# Fitting a minibinder to a charged, aromatic site on an HNH protein

The site posed a problem of mixed chemistry. Arginines and lysines lay among aromatic rings, exposed backbone and a few glutamates, so a binder had to pair charges while also covering nonpolar surface. The target was an HNH endonuclease signature motif containing protein from Peptostreptococcus porci, or possibly one domain of it.

Target sequence: MDNKTLQKLINWTREGKTYRCYQLNQWRGKNGIRNQALARDRYECQDCAKLGKYSKAVEVHHIKELKTHPHLFLNLDNVVCLCKECHNKRHDRDQRGGSKKIKKFENIERW

Starting 86-residue minibinder: GEEEDDEYLEFFAELFGDYEAADVFEWVREYLENGDEEALARAASRAADKEGRLRRLFRRRRSRLSPRLVSFVERFLRALAERAAQ

Computed backbone of the complex, before any changes:
Amino acid sequence: MDNKTLQKLINWTREGKTYRCYQLNQWRGKNGIRNQALARDRYECQDCAKLGKYSKAVEVHHIKELKTHPHLFLNLDNVVCLCKECHNKRHDRDQRGGSKKIKKFENIERW
Amino acid sequence: GEEEDDEYLEFFAELFGDYEAADVFEWVREYLENGDEEALARAASRAADKEGRLRRLFRRRRSRLSPRLVSFVERFLRALAERAAQ
């Protein structure tokens, strides 16, 4: 990733325009990181695969989040393909430090 | 994306989050501009469990939205309704 792109990611995140980062052709384009990750993971949820289960991947999840690690946003090793359920499980864990919440469904929908 | 898209993306991001908002916005735009039925199907799939919240958010925000964004959302909701009727 060149420094110009890195600075855009930092600035958009600071400005509350994180959606701009996901519009990058380097992310969502035909040859972008998202499609590379899906091909690498054969469109299968990797967390389900560890349990011997099959589920179709519907999300490409950043292991280190954009806000803290903008330099890893376009790094193929920093993404993993997940089904909706496994993505939500990781998202809840990342947002709450792994704590259990009684109102899980409401929190998921509100971010 | 371009700066004029920010209002659209902010609206969709409130419901879908920043990651999904980019996809949903682009898929709806591809359908409305080019008739891309697969793009509509993808957007509809992502919106399936959120359609009531989408209508409620739109109703709540409508008076403050640009005419272009209002038209965009109305056309998407119409497309969703027509798709569900087949």

The structures were computed, and so was every judgment that a change raised, lowered or preserved binding; nothing was measured. Each mutant was made from, and compared with, the best design so far, called the parent sequence. Residues belong to the binder unless marked as the target's.

## 1. D5R/D23Y

D5, in helix 1, grazed target R20 and Q23, while D23, in helix 2, formed salt bridges with target R28 and R34. D5R/D23Y was predicted to hinder binding severely, and no reliable complex emerged. Removing a carboxylate from two arginines, or adding a cation near a third, could have been responsible.

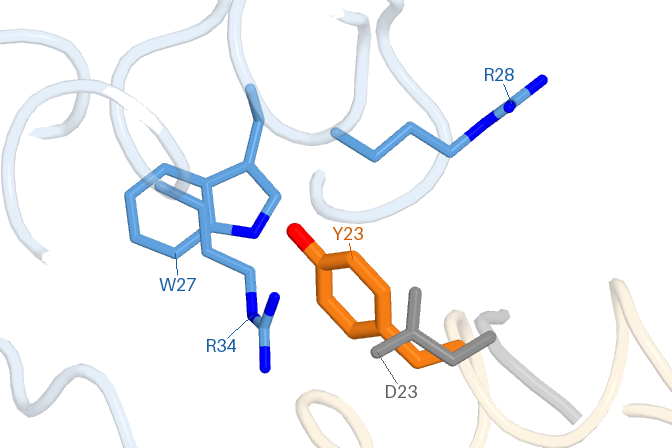
D23Y with target W27, R28 and R34; close-ups show the old side chain in gray, the new in orange and target residues in blue. Each close-up shows one of several predicted models, with close polar atoms joined by dashes; only those that persist from model to model count as bonds in the text.

## 2. D5Q/Y19F

D5 lay at the interface edge. Y19, in helix 2, packed against target Y22, W27 and E59 and hydrogen-bonded to the backbone of target V60. Following D5Q/Y19F, modelled binding was far weaker. The binder could not be placed confidently, leaving the cause unresolved.

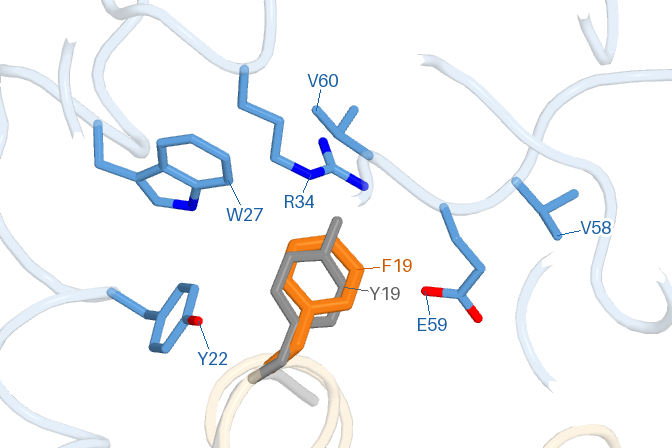
Y19F with target Y22, W27, E59 and V60.

## 3. D23V/E26R

D23 paired with two target arginines, and E26, also in helix 2, hydrogen-bonded to target Q23 and lay against target R28. Against the parent sequence, D23V/E26R was predicted to be far weaker, with no dependable binding geometry. Removing two acids and adding an arginine plausibly made this face repel the basic patch.

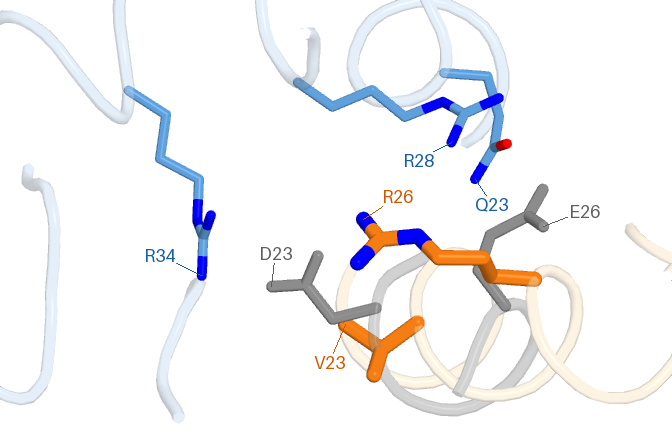
D23V/E26R with target Q23, R28 and R34.

## 4. A22Y/D23E

A22, in helix 2, rested on target Y22, beside the salt bridges of D23. Per the model, A22Y/D23E probably cut affinity sharply. No credible complex formed although the charge was kept, so the tyrosine's bulk or the glutamate's extra length may have interfered.

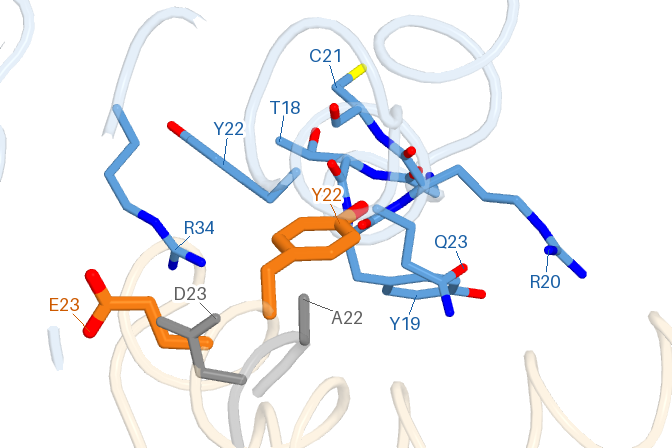
A22Y/D23E, laid onto the parent's pose, with target Y19, Y22, Q23 and R34.

## 5. Y19E

This mutation replaced only the tyrosine that contacted target Y22, W27, E59 and V60. The Y19E mutant was predicted to engage the target more strongly, and became the parent sequence.

E19 still touched target Y22, but lost the backbone hydrogen bond and sat near the like charge of target E59. Neighboring E20 gained a salt bridge to target K84. Shedding the ring perhaps let the helix settle better, though the local contacts alone did not explain the gain.

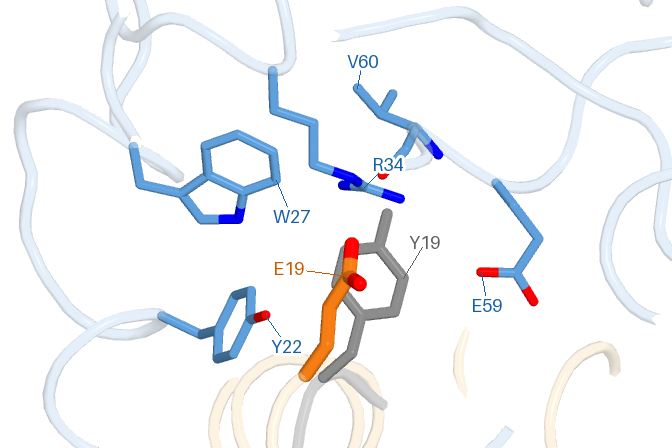
Y19E with target Y22, W27, E59 and V60.

## 6. E20Q/A22V

E20 paired with target K84 but also lay near target E59, while A22 touched only target Y22. E20Q/A22V was predicted to help binding, and both mutations were carried forward.

The binder shifted: Q20 hydrogen-bonded to target E59, V22 packed against target Y19, Y22, Q23 and R28, and loop residue D49 paired with target K84. The amide likely relieved repulsion while valine filled space, but their contributions could not be separated.

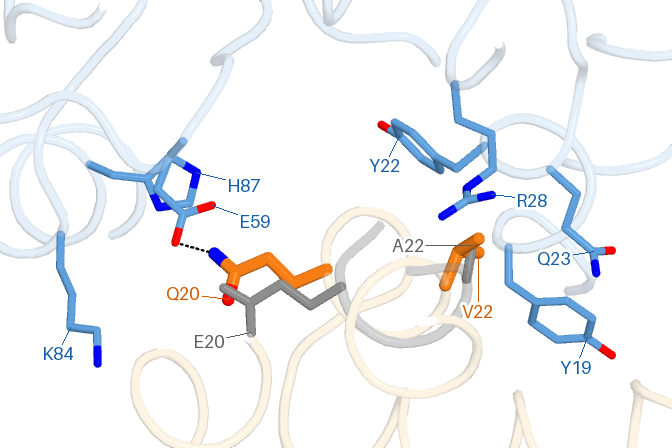
E20Q/A22V with target Y19, Y22, Q23, R28, E59 and K84.

## 7. D6E/S45L

D6, in helix 1, bridged target K17 and R20 and touched target Y19. S45, in helix 3, brushed target K84. Following D6E/S45L, the binder was expected to bind far less tightly.

L45 reached target V58 and E6 kept both salt bridges, but the binder moved, separating E6 from target Y19 and D18 from target Y22. That lost packing may have contributed.

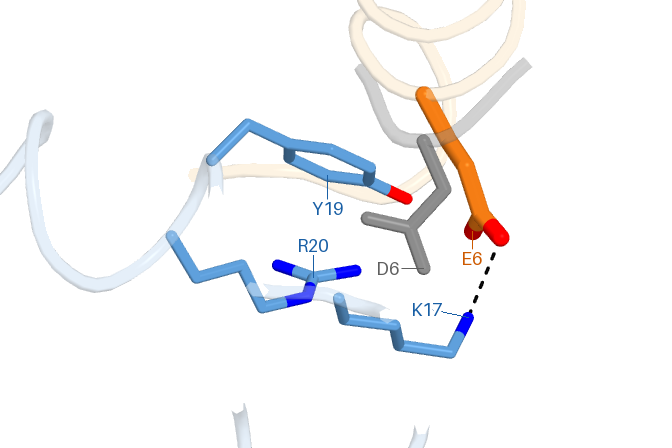
D6E with target K17, Y19 and R20.

## 8. D23G/E26L

D23 held target R28 and R34, and E26 lay along target R28. Relative to the parent sequence, D23G/E26L was far weaker in the model. L26 preserved the packing, but G23 formed no salt bridges. Losing both acids beside these arginines was the likely cost, and glycine may also have loosened the helix.

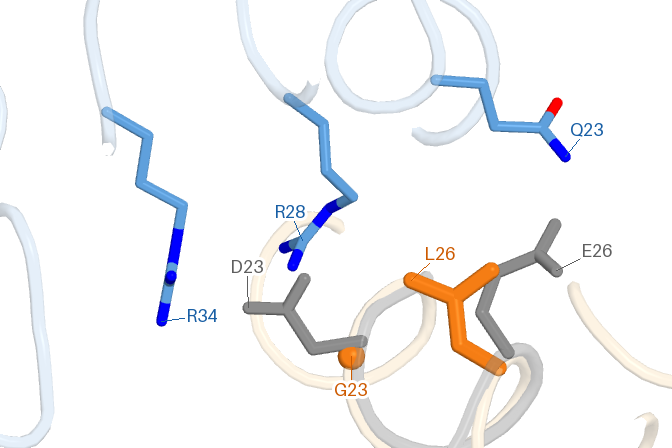
D23G/E26L with target Q23, R28 and R34.

## 9. S45L/R61N

S45 scarcely reached target K84, and R61, in helix 4, had no consistent partner. Per the model, S45L/R61N probably left affinity about unchanged, and it was not kept.

The backbone of L45 hydrogen-bonded to target K84, and N61 to the backbone of target E106. N61, F11, E14 and L57 also packed against target F105. These added contacts brought no clear computed benefit.

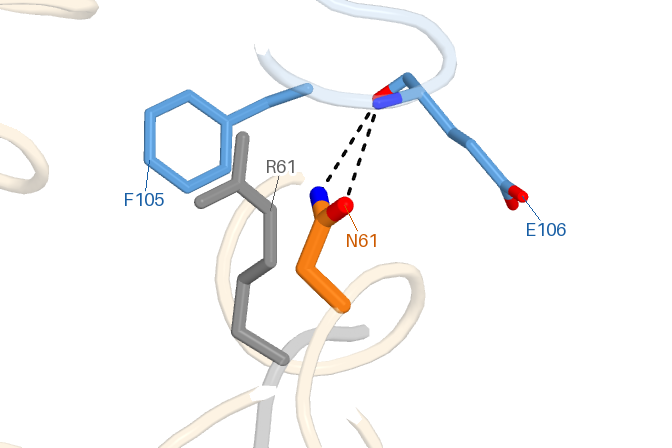
R61N with target F105 and E106.

## 10. D6E

Here the only change lengthened D6, the partner of target K17, R20 and Y19, by one methylene. The mutant was predicted to engage the target far less strongly than the parent sequence. E6 retained all three partners, so the contacts offered no explanation. Still, D6E alone could have accounted for the loss in mutant 7.

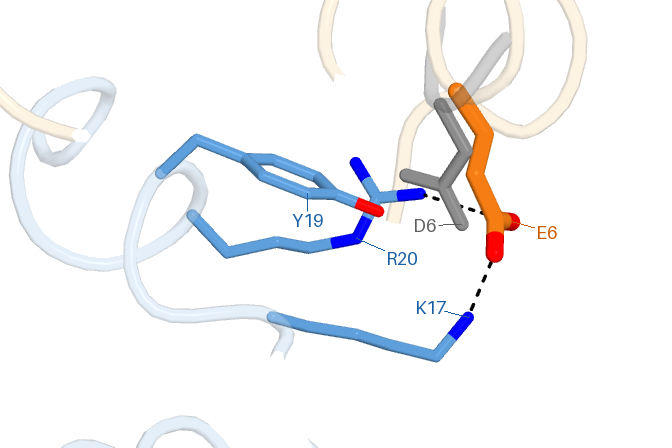
D6E with target K17, Y19 and R20.

## 11. D6E/Q20L

D6 sat between target K17 and R20, while Q20 packed against and hydrogen-bonded to target E59. D6E/Q20L was predicted to hinder binding greatly.

The binder shifted, E6 kept its salt bridges but left target Y19, and L20 found no stable partner. Leucine could not replace the amide's hydrogen bond, but since D6E had done badly alone, its own cost was uncertain.

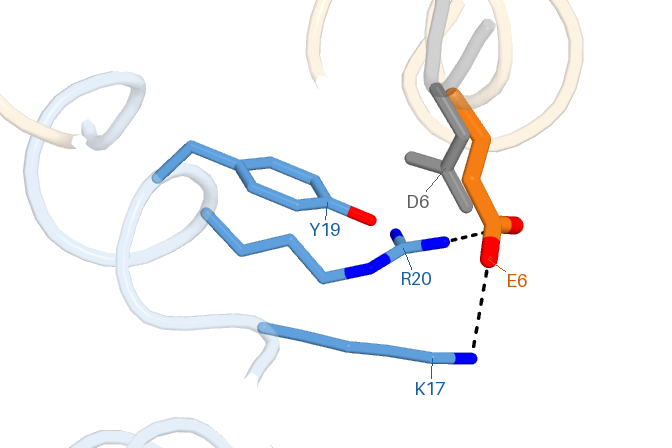
D6E with target K17, Y19 and R20.

## 12. E19S/R46K

E19 touched target Y22. R46, in helix 3, hydrogen-bonded to the backbone of target V58 and paired with target E59. Following E19S/R46K, modelled binding was about as tight as before, and the parent sequence stayed.

Despite a shift, S19 kept the contact with target Y22 and K46 the backbone bond, though the salt bridge disappeared. Neither that bridge nor the charge at 19 appeared essential.

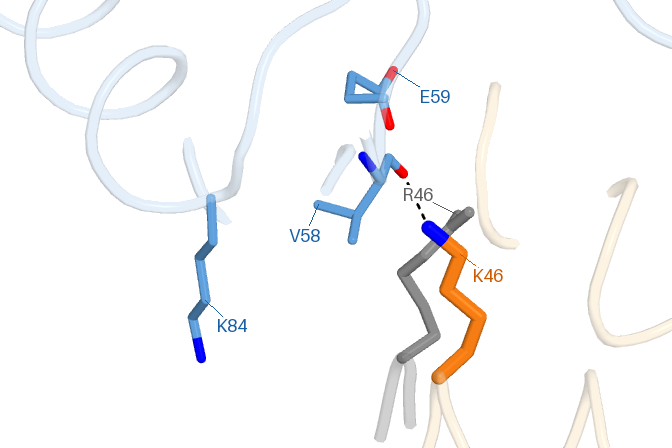
R46K with target V58, E59 and K84.

## 13. E3P/L9F

In helix 1, E3 skimmed target R20 and L9 packed against target Y19 and Q23. Compared with the parent sequence, E3P/L9F was predicted to be far weaker, and gave no trustworthy complex. Proline may have disturbed the start of the helix, or phenylalanine may have overfilled the leucine's space.

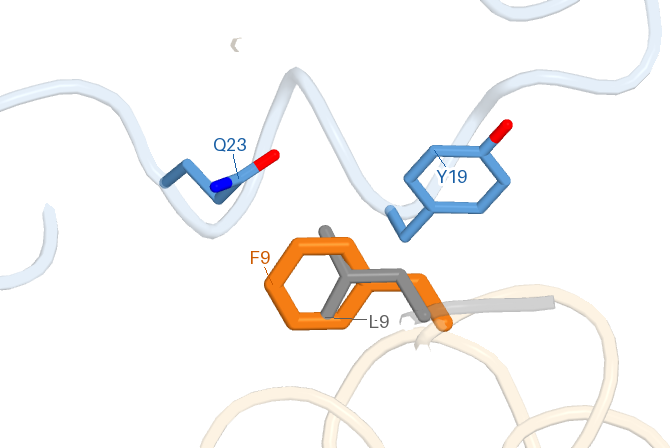
L9F with target Y19 and Q23.

## 14. A48E/R61N

Neither A48, in helix 3, nor R61 touched the target consistently. Per the model, A48E/R61N probably boosted affinity, and the mutant became the parent sequence.

The new side chains also lacked steady contacts, although E14 gained packing against target F105. Both mutations made the binder more negative, which may have suited this basic target, but no direct contact explained the gain.

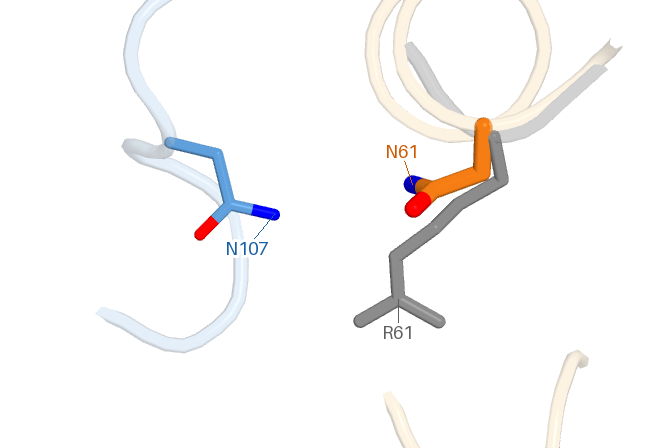
R61N with target N107, the old binder laid onto the new pose.

## 15. E14L/R46W

E14, in helix 1, rested on target F105. R46 bonded to the backbone of target V58 but lay near the positive charge of target R34. The E14L/R46W mutant was predicted to engage the target less strongly than the parent sequence.

L14 packed against target F105 and I108, and W46 against target V58 and K84. The added packing perhaps failed to repay the hydrogen bonds lost at 46, from D5 to target Q23, and from D18 to the backbone of target Y19.

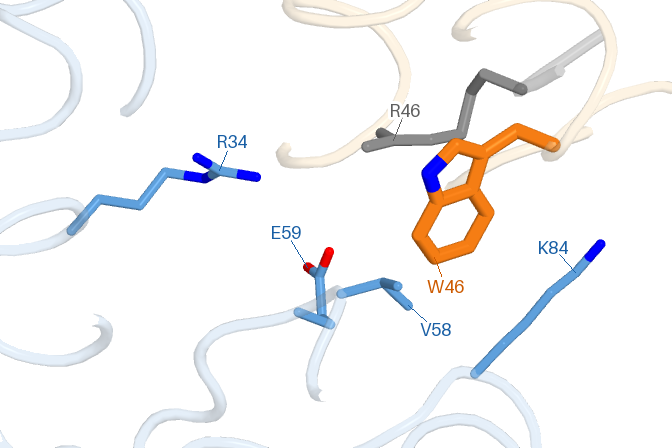
R46W with target R34, V58, E59 and K84.

## 16. D6E/R60A

D6 held its three usual partners. R60, in helix 4, packed against target N107 and W111 and hydrogen-bonded to the former's backbone. D6E/R60A was predicted to hinder binding.

E6 kept its salt bridges but left target Y19, and A60 only grazed target E106. Alanine was presumably too short to replace arginine's contacts, though either mutation could have caused the decline.

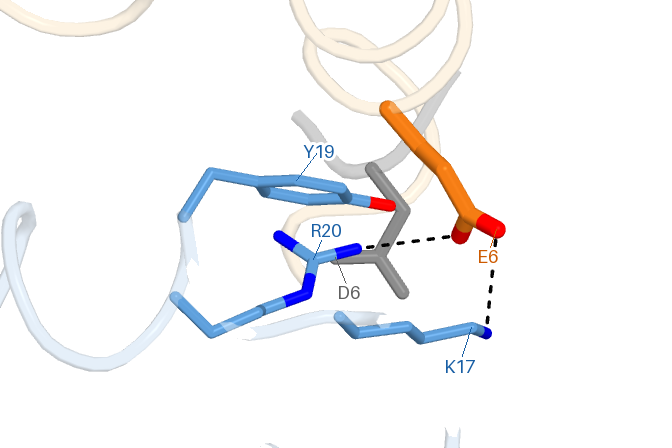
D6E with target K17, Y19 and R20.

## 17. E26P

E26 lay against target R28. Following E26P, the binder was expected to bind far less tightly. P26 hardly reached that arginine, and D5 and L9 lost contact with target Q23. Proline removed a negative charge and a helical backbone NH, so both attraction and helix shape may have suffered.

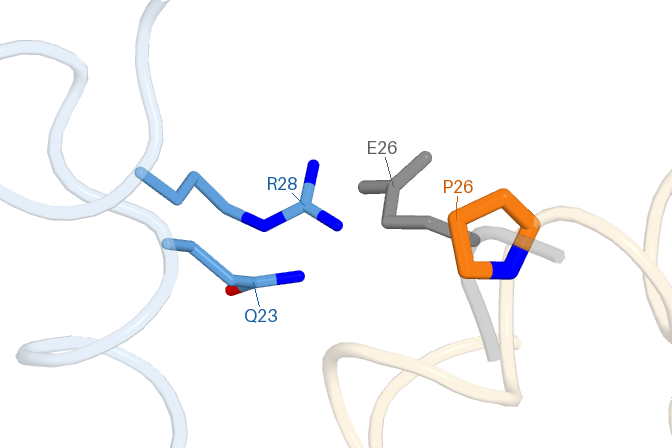
E26P with target Q23 and R28.

## 18. S45L/R46W

S45 now had no steady partner, while R46 bonded to the backbone of target V58 near target R34. Against the parent sequence, S45L/R46W was predicted to be stronger, and it was carried forward.

L45 packed against target V58, with its backbone hydrogen-bonded to target K84. W46 spread across target V58, E59, K84 and H87. The two plausibly formed one nonpolar patch while removing a repulsive charge. Neither had improved a design with other partners, and neither was tested alone.

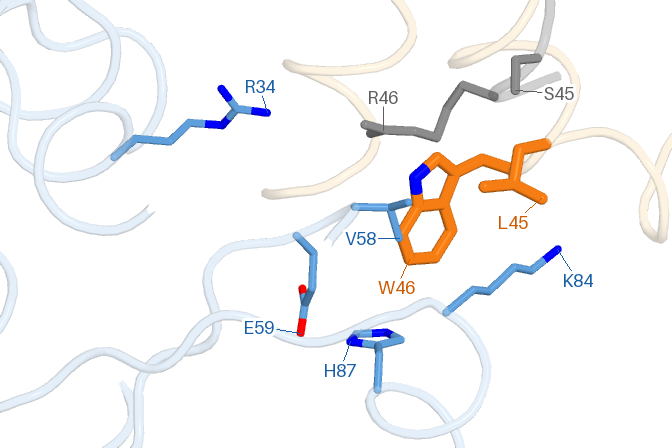
S45L/R46W with target V58, E59, K84 and H87.

## 19. D6E

In the new parent sequence, D6 still contacted target K17, R20 and Y19. Per the model, D6E probably left affinity about the same, and it was not kept.

E6 held both salt bridges and lost target Y19, while E14 regained target F105 and D18 bonded to the backbone of target T18. The contrast with mutant 10 suggested that the cost of D6E depended on the rest of the interface.

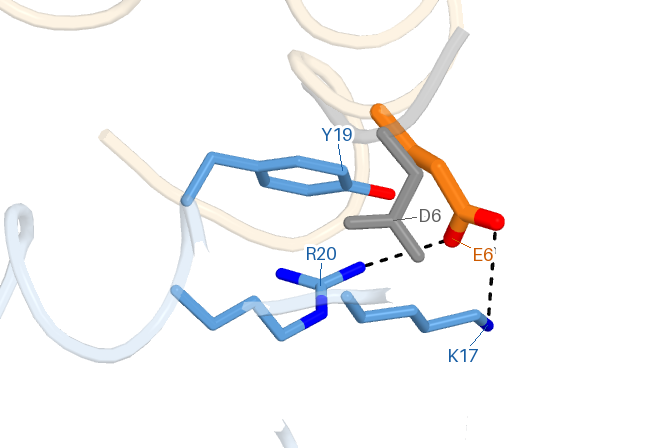
D6E with target K17, Y19 and R20.

## The resulting design

The best design was mutant 18, which carried Y19E/E20Q/A22V/S45L/R46W/A48E/R61N. It had a confidently modelled interface and was predicted to bind far better than the starting design. In this complex E48 paired with target K84, and N61 contacted target F105 and E106.

Final sequence: GEEEDDEYLEFFAELFGDEQAVDVFEWVREYLENGDEEALARAALWAEDKEGRLRRLFRRNRSRLSPRLVSFVERFLRALAERAAQ

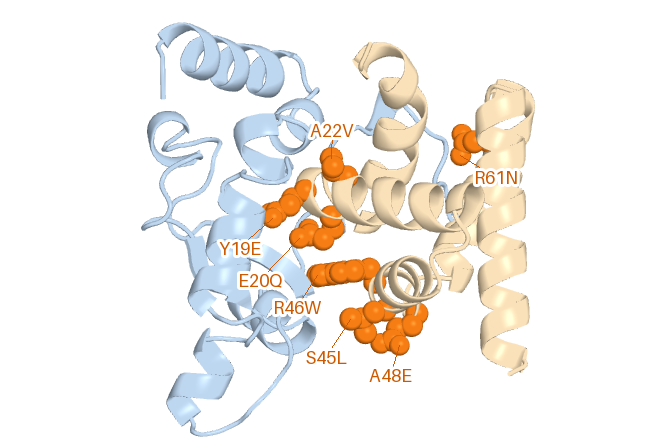
The whole final complex, with the target pale blue, the binder pale orange and side chains that differ from the start as orange spheres.

## What this target wanted from a binder

The predictions favored acids facing the target's basic residues: D6 at target K17 and R20, D23 and E26 at target R28 and R34, and E48 and D49 at target K84. Modest nonpolar side chains, L9 and V22, suited the surface around target Y19, Y22 and Q23. Position 19 did better with glutamate than tyrosine and seemed to tolerate serine, while a neutral amide at 20 suited target E59. L45 and W46 together covered the patch around target V58 and H87, and F11, N61 and L65 met target F105.

The predictions argued against proline at 26 and, less directly, against bulky rings at 9 and 22 or any replacement of D23, which were tested only in pairs. Glutamate at 6 was at best neutral. Extra contacts did not reliably improve predicted binding, so each mutation had to be judged in the sequence that carried it.